# A minibinder against a putative membrane protein from Actinokineospora

A leucine on one of the target's helices lay at the heart of the binding site, ringed by hydrophobic side chains from the binder. Beside it were aromatic residues, and beyond those a stretch of β-strands. The target was a putative integral membrane protein from Actinokineospora, possibly just one domain of it, and the binder was a 63-residue helical miniprotein. All structures and outcomes here were computed, and none was tested by experiment.

Target sequence: MLALVLGGLPLTVLGADAARQPDNRAHVDRAETARAQARAVAIAEALFSYSSADLPAQRAEIADLITGDLVTQYTDLLDQAEKGVREQQVAFTSKVTHSGVRLLDPGKAEVLLFLTQSSTRPGEAPQSAGAQFVLTLVRGDSGWQQAKGSAIDLLGAR

Starting binder: SDKDDKIVKLFLAFKGFIINFLGIDDKSDEELKKLIDEVFPNASPELRAKILEAVKELKKERQ

Predicted structure:
Amino acid sequence: MLALVLGGLPLTVLGADAARQPDNRAHVDRAETARAQARAVAIAEALFSYSSADLPAQRAEIADLITGDLVTQYTDLLDQAEKGVREQQVAFTSKVTHSGVRLLDPGKAEVLLFLTQSSTRPGEAPQSAGAQFVLTLVRGDSGWQQAKGSAIDLLGAR
Amino acid sequence: SDKDDKIVKLFLAFKGFIINFLGIDDKSDEELKKLIDEVFPNASPELRAKILEAVKELKKERQ
Repeated sequence: MLALVLGGLPLTVLGADAARQPDNRAHVDRAETARAQARAVAIAEALFSYSSADLPAQRAEIADLITGDLVTQYTDLLDQAEKGVREQQVAFTSKVTHSGVRLLDPGKAEVLLFLTQSSTRPGEAPQSAGAQFVLTLVRGDSGWQQAKGSAIDLLGAR
Repeated sequence: SDKDDKIVKLFLAFKGFIINFLGIDDKSDEELKKLIDEVFPNASPELRAKILEAVKELKKERQ
């Protein structure tokens, strides 16, 4: 039973070892792509998730997540909507369901994002809707893990 | 204005909020206007009108 179960272990062990191996260093673009993609997912989920109780914390995170004209656009939108959204006591959560890097330059990436956005009002059942857009990233000084979003462009919408 | 147009385009990326919280599929134009006025009480009338038109267009595209 113990050591003699080797016939079942080889495939499982090989799979586990492959899953724990570092990225293939011969394919630097794959590692950079994965980092940019993961950062874009984190930014999108943070920017498009909201609870009125957490709004001050979310505003404090803006400088860590976005840069350039997107800061002004996002801040302006929040300033316009904050009072109404707070008074309605809405909460909503966004989760990325699909993503892909469509452009990776040394300092800029474009990431396609497909999100499920769920919202809740007091006394109502949660409901979900899909959203799709391209997030442009600017690479941070220390790498894609510190990249910030600089633009959002709607996918297939006006 | 360019600023207003950019705000509307970013707002449209919050489709879950628009569809579910505003409930656009189940609301008349008059009800949508009231909700937009409540969500954007500090926005200019021009910005609110642009938001309403964008929401109505999104509703039309979903039908």

That central leucine was the target's Leu77. Every mutation below was made in the binder, and each variant was built from and compared with the current lead, at first the starting design.

## The first helix and the start of the second

Leu10 to Ala ranked far worse, and the model could no longer place the binder with confidence. Leu10 had rested against the target's Gln73, Tyr74 and Leu77. Alanine's methyl group probably could not reach far enough to fill that space.

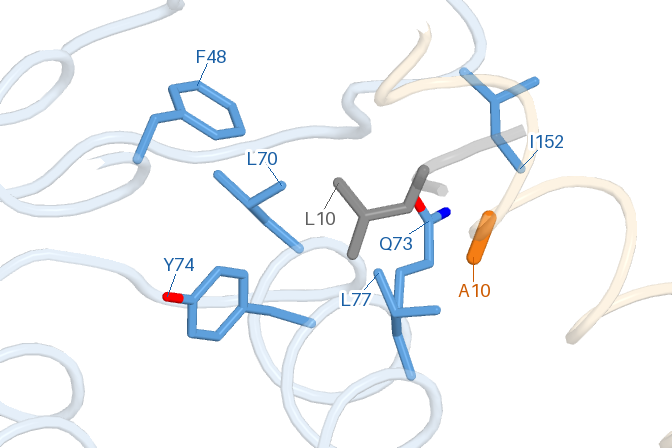
Leu10 to Ala near target Gln73, Tyr74 and Leu77, with the old side chain gray, the new one orange and target residues blue. Throughout, dashed lines are the polar contacts of just the one model drawn; only those that persist from model to model count as bonds in the text.

Lys15 to Gln made binding much less likely, by the model, and left no reliable pose. Lys15 had lain against the target's Ala131 while its backbone hydrogen-bonded to Gln117. Glutamine could offer the same backbone, so the loss may reflect its shorter side chain or lack of charge.

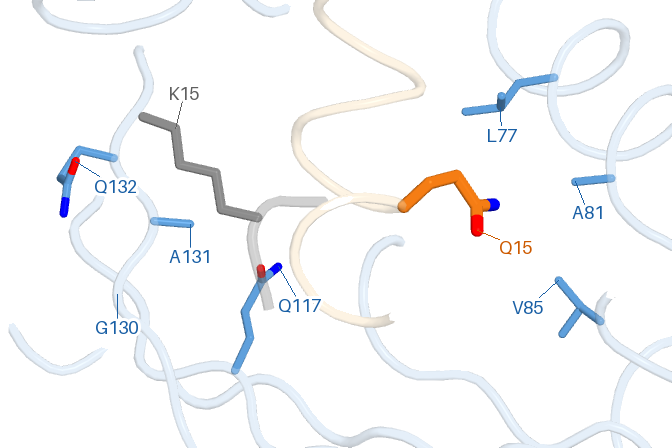
Lys15 to Gln, laid onto the earlier design's pose, near target Gln117, Gly130 and Ala131.

Lys15 to Tyr with Glu57 to Phe also ranked far worse, with the binder's placement uncertain. A rigid ring replaced the flexible chain beside the target's Ala131, whereas Glu57, on the fourth helix, had made no steady target contact. The first mutation was the likelier cause, though the pairing left that open.

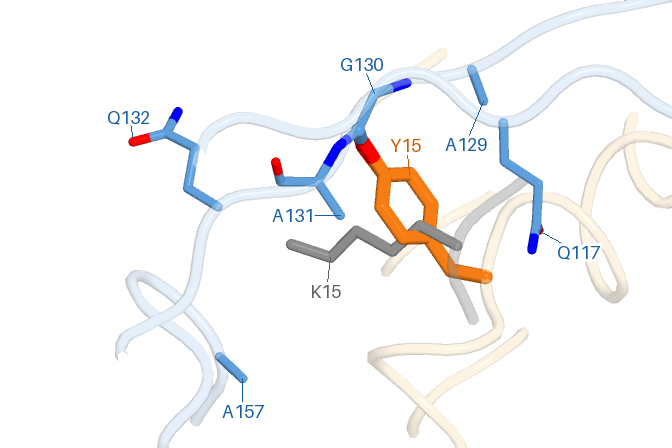
Lys15 to Tyr near target Gln117, Gly130 and Ala131.

A variant combining Ile7 to Val and Leu10 to Asn ranked far below the current lead and had no dependable pose. Ile7 had touched the target's Asp76 and Leu77, so both mutations withdrew hydrophobic surface from around Leu77. Asparagine also brought an amide that would be costly to bury without hydrogen-bond partners.

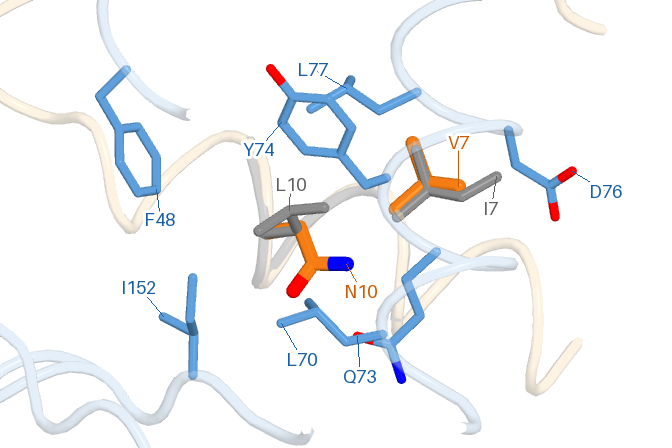
Ile7 to Val and Leu10 to Asn, laid onto the earlier design's pose, near target Gln73, Tyr74, Asp76 and Leu77.

## The aromatic patch and the helical rim

With Phe14 to Met and Phe40 to Tyr, the design was far less likely to bind, by the model, and no clear pose emerged. Phe14, in the loop after the first helix, had nestled among the target's Phe48, Leu77 and Phe92. Phe40 had covered the target's Leu77, Gln80 and Ala81. Either the loss of a flat ring or the addition of a hydroxyl could have disturbed this packing.

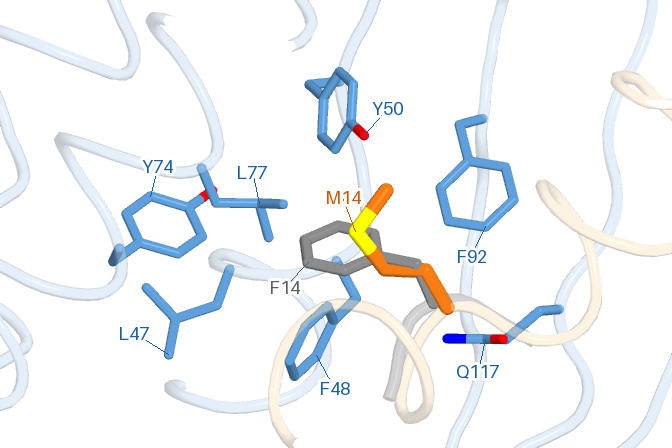
Phe14 to Met near target Phe48, Tyr50, Leu77 and Phe92.

Leu47 to His ranked far worse and likewise left the complex unsettled. The binder's Leu47, on the fourth helix, had touched only the target's Gln80. That modest contact hardly explained the result, and the more polar ring may have upset the binder's own packing.

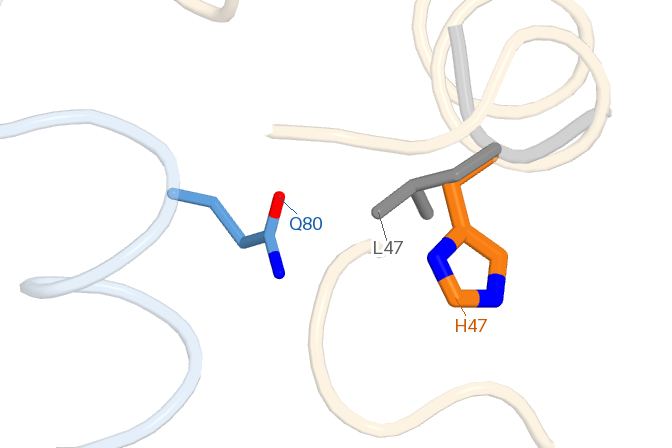
Leu47 to His, laid onto the earlier design's pose, beside target Gln80.

## Along the target's strands

Ala13 to Phe together with Phe21 to Leu fell far down the ranking, without a trustworthy pose. Ala13 had sat against the target's Phe48 and Phe133, where another ring might have been crowded. Phe21 had met the target's Gln88, Val90 and Arg121, and its share of the loss could not be separated.

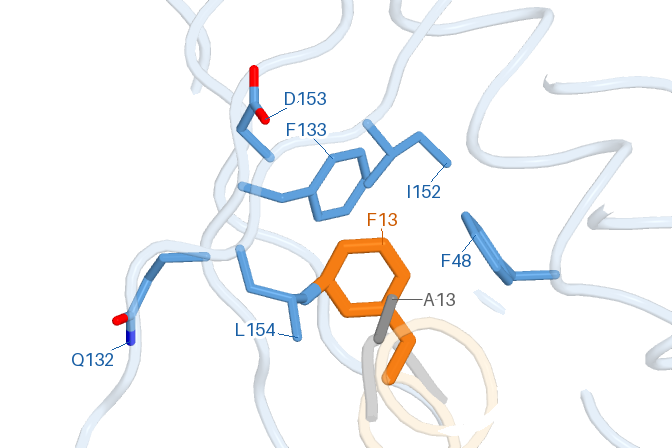
Ala13 to Phe near target Phe48, Phe133 and Leu154.

The model judged Ala13 to Gln with Lys15 to Ala much less likely to bind and could not settle on a placement. This variant put a longer, polar side chain by the target's Phe48 and Phe133 and removed the chain that had covered its Ala131. Either might have been enough.

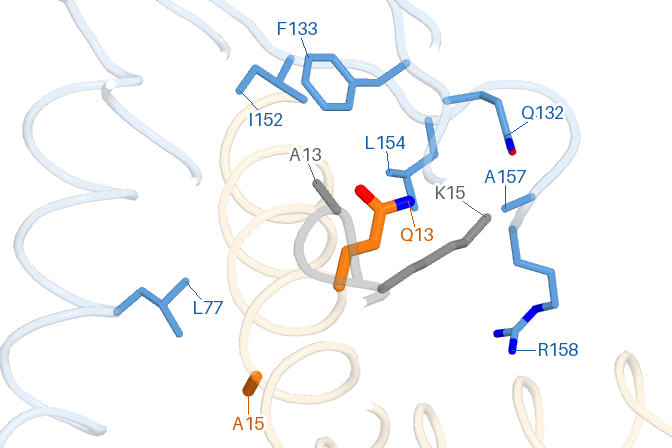
Ala13 to Gln and Lys15 to Ala, laid onto the earlier design's pose, near target Phe133, Ile152 and Leu154.

Asn20 to Leu with Phe21 to Leu ranked worse, although a pose survived. Leu20 kept asparagine's contact with the target's Gln127 and added Ser119 and Ser128. Leu21 held on to the target's Val90 and made a backbone hydrogen bond to Arg121, but no longer packed against Gln88 or Arg121. The binder's Lys15 also left Ala131. Broader contact at position 20 evidently did not ensure a better design.

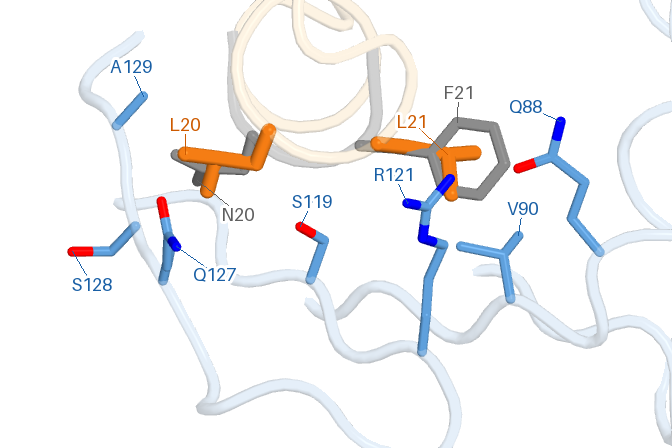
Asn20 to Leu and Phe21 to Leu near target Gln88, Val90, Ser119, Arg121 and Gln127.

Lys3 to Tyr with Lys15 to Arg ranked better and became the current lead. Lys3 had formed a salt bridge with the target's Asp76. Tyrosine hydrogen-bonded to Asp76 and the backbone of Thr72, and packed against both residues. Arg15 preserved lysine's contacts with the target's Gln117 and Ala131, along with its long, positively charged character. The binder's Ile7 shifted from Asp76 and Leu77 to Gln73. Both mutations were carried forward, and neither could be credited alone.

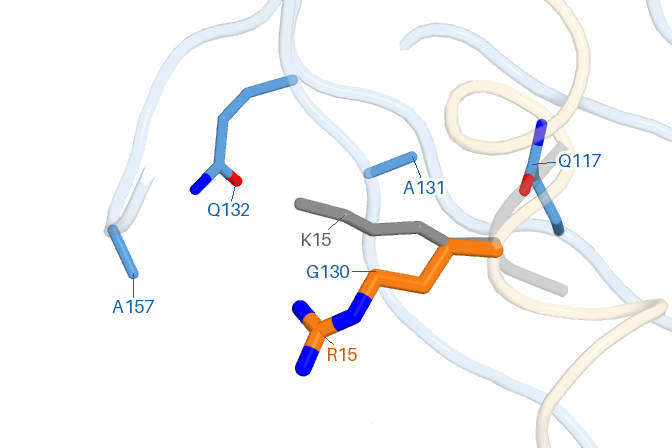
Lys15 to Arg near target Gln117, Gly130 and Ala131.

## The loop at Phe14 and the body of the binder

Phe14 to Met, now paired with Glu57 to Asn, ranked far worse than the new lead and gave no convincing pose. Glu57 had only grazed the target's Arg158, while Phe14 had been seated among Phe48, Leu77 and Phe92. Since both methionine variants had lost their pose with different accompanying mutations, suspicion fell on the missing ring.

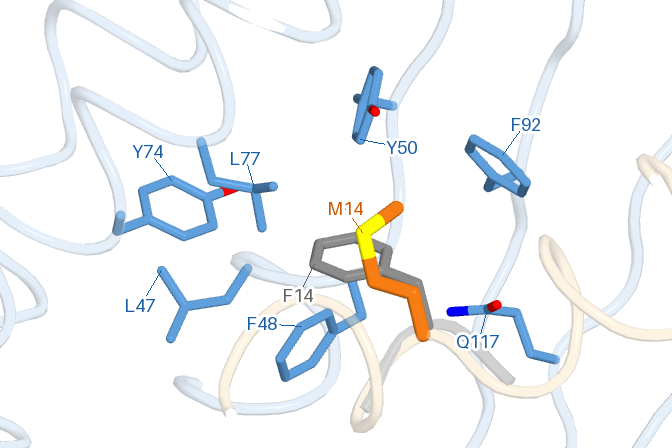
Phe14 to Met near target Phe48, Tyr74, Leu77 and Phe92.

Ala13 to Gly with Phe14 to His was far less likely to bind, by the model, and its position on the target was unresolved. Glycine removed the methyl group facing the target's Phe48 and Phe133 and may have loosened a backbone that hydrogen-bonded to Gln117. Histidine kept a ring, but a smaller, polar one, probably ill suited to the hydrophobic patch.

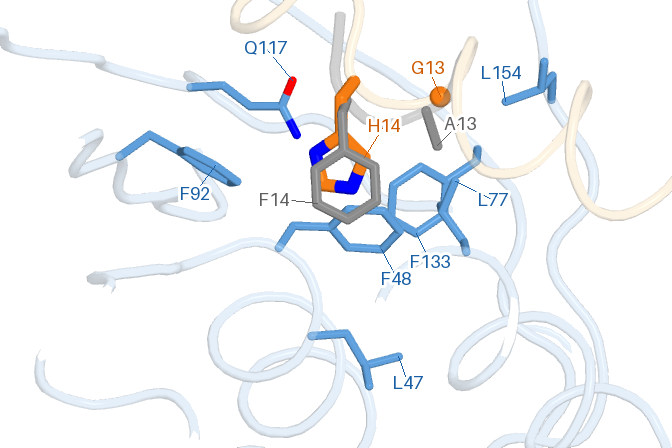
Ala13 to Gly and Phe14 to His, laid onto the earlier design's pose, near target Phe48, Leu77, Phe92 and Phe133.

Leu35 to Ala made the design more likely to bind, by the model, and was kept in the current lead. Neither side chain, on the third helix, made steady contact with the target. The contacts did not explain the gain, which may have arisen within the binder's fold.

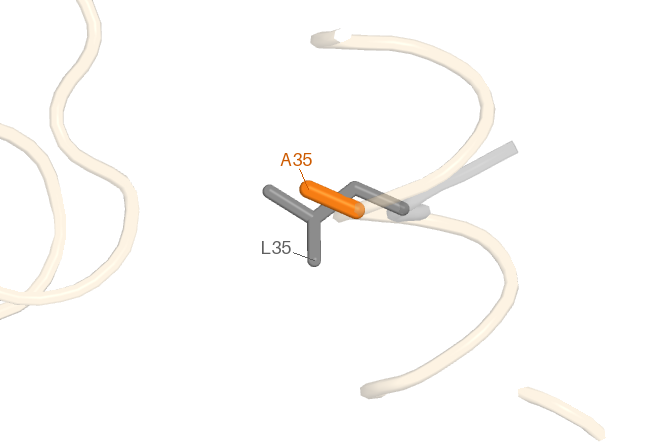
Leu35 to Ala, with no target residue close enough to be drawn.

Phe14 to Leu, made alone, ranked far worse. Leucine still touched the target's Phe48 and Leu77 but fell short of Phe92. The binder's Asn20 gained hydrogen bonds to Ser119 and Arg121, and its Phe21 reached Gly84, while Tyr3 lost its hold on Thr72 and its packing against Asp76. Hydrophobicity alone seemed insufficient at position 14, where the broad ring may have helped seat the whole binder.

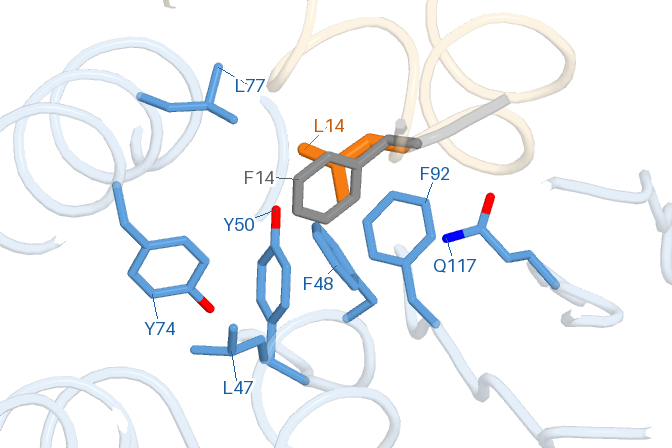
Phe14 to Leu near target Phe48, Leu77 and Phe92.

## The face of the first helix

Tyr3 to Arg with Phe11 to Ile ranked far below the current lead. Arginine formed a salt bridge with the target's Asp76 but gave up tyrosine's packing there and its contacts with Thr72. Ile11 still touched the target's Leu77, though the binder's Phe40 no longer did, and Arg15 lost a hydrogen bond to the backbone of the target's Gly130. Even with another new salt bridge, from binder Lys9 to target Asp153, charge pairing apparently did not make up for the losses.

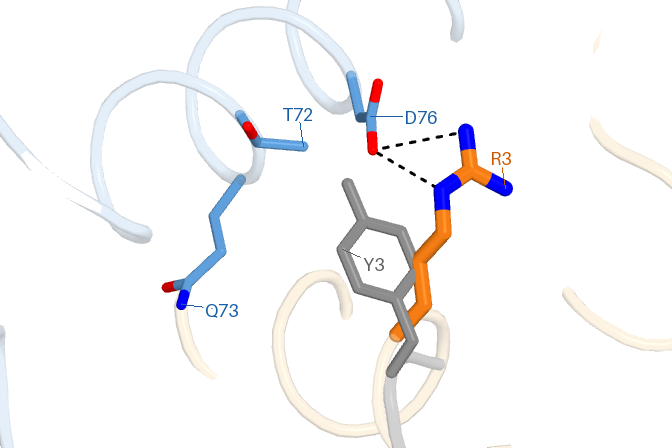
Tyr3 to Arg near target Thr72, Gln73 and Asp76.

Binding was less likely, by the model, after Ile7 to Gln and Ala13 to Leu. Isoleucine had by then been packing against the target's Gln73 and Leu77, whereas glutamine merely brushed that helix. Leu13 kept the target's Phe48 and Phe133 and reached Leu154, but lost the backbone hydrogen bond to Gln117. The binder's Leu10 also parted from Leu70, and Arg15 again lost its bond to Gly130. Position 13 could therefore accommodate a larger residue, although this pair brought no benefit.

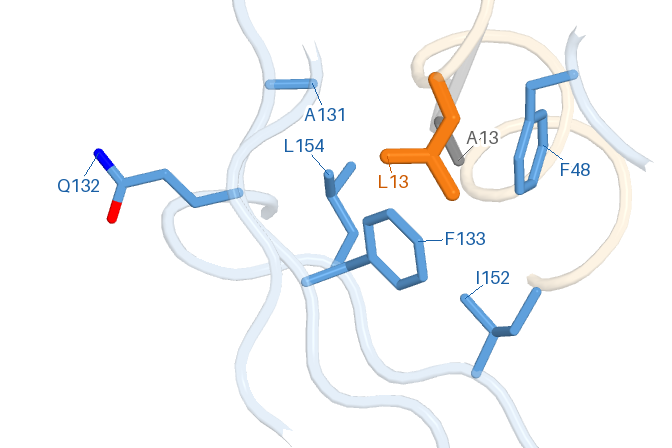
Ala13 to Leu near target Phe48, Phe133 and Leu154.

## The second helix and its flanking loops

Phe21 to Val with Asp26 to Glu ranked better, and both passed into the current lead. Valine retained the target's Gln88 and Val90 and exchanged Arg121 for Phe92, while position 26 made no steady contact before or after. The binder's Phe14 gained Tyr50 and Tyr74, and its Phe17 gained Gln88, though Tyr3 left Thr72 and Ala13 left Phe133. The compact valine may have let the neighbouring rings settle more deeply, but it was never tried alone.

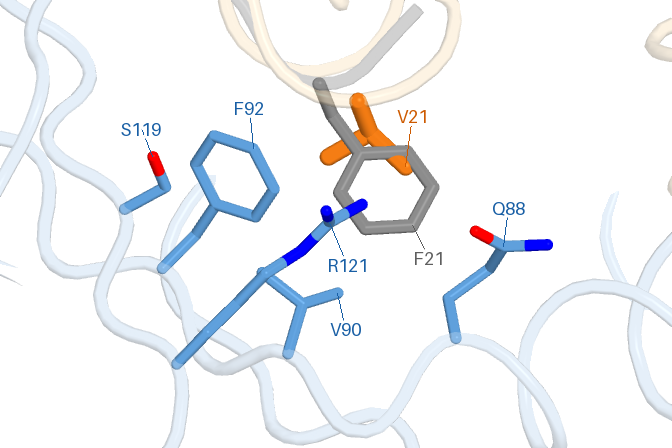
Phe21 to Val near target Gln88, Val90, Phe92 and Arg121.

Asn20 to Phe made the design much less likely to bind, by the model. The ring spread over the target's Gln127, Ser128 and Ala129 but could not reproduce asparagine's hydrogen bond to the Ser128 backbone. The binder's Phe17 also lost Val85 and Gln88. Together with the earlier leucine variant, this suggested that the strand suited a small polar partner better than a hydrophobic one.

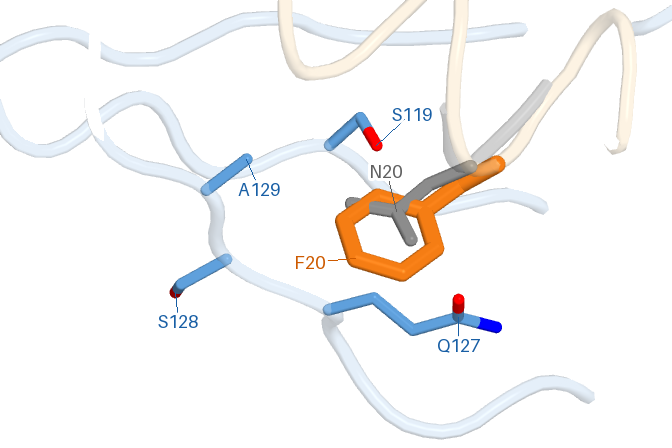
Asn20 to Phe near target Ser119, Gln127, Ser128 and Ala129.

Phe14 to Leu, repeated on the current lead, again ranked far worse. Leucine kept the target's Phe48 and Leu77 but missed Tyr50 and Tyr74, and the binder's Ala13 lost its backbone hydrogen bond to Gln117. New contacts, including binder Leu10 with target Phe48, did not compensate. In both backgrounds, leucine had reached less of the aromatic patch than phenylalanine.

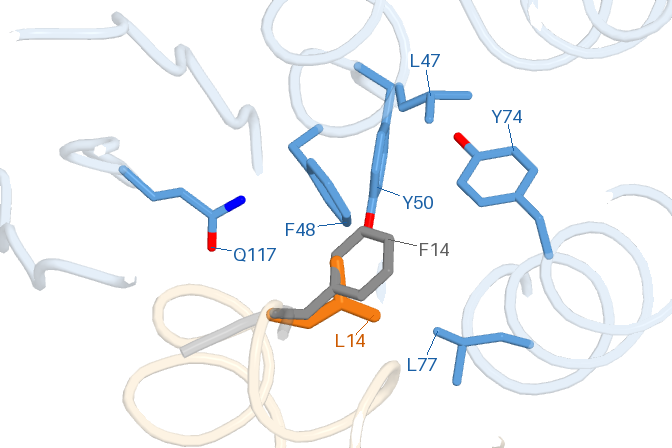
Phe14 to Leu near target Phe48, Tyr50, Tyr74 and Leu77.

## The resulting design

The best design carried Lys3 to Tyr, Lys15 to Arg, Phe21 to Val, Asp26 to Glu and Leu35 to Ala. It ranked far better than the start, and its interface was predicted with confidence.

Final binder: SDYDDKIVKLFLAFRGFIINVLGIDEKSDEELKKAIDEVFPNASPELRAKILEAVKELKKERQ

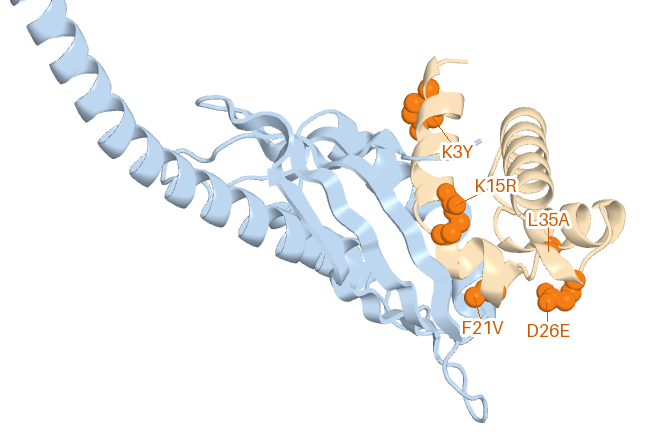
The whole final complex, with the target pale blue, the binder pale orange and side chains that differ from the start as orange spheres.

## What this target wants

The predictions favored a hydrophobic core around the target's Leu77, supplied by the binder's Ile7, Leu10, Phe11, Phe14 and Phe40. The clearest preferences were for leucine at position 10 and for phenylalanine at 14, facing the target's Phe48, Tyr50 and Tyr74. At the helical rim, the binder's Leu47 was best retained beside Gln80, and Tyr3, bonded to Asp76, belonged to a favored pair.

Along the target's strands, the model favored a small residue at binder position 13, a long basic side chain at 15, and backbone hydrogen bonds from 13, 15 and 16 to Gln117. It preferred asparagine at 20, bonded to the target's Ser128. The best design placed a compact valine at 21, next to Phe17 and against the target's Val90 and Phe92, although the evidence for positions 3, 13 and 21 came only from paired mutations.

The predictions argued against shrinking the core side chains or making them polar, against replacing the basic residue at 15 with a neutral one, and against trading the hydrogen bond at 20 for hydrophobic bulk.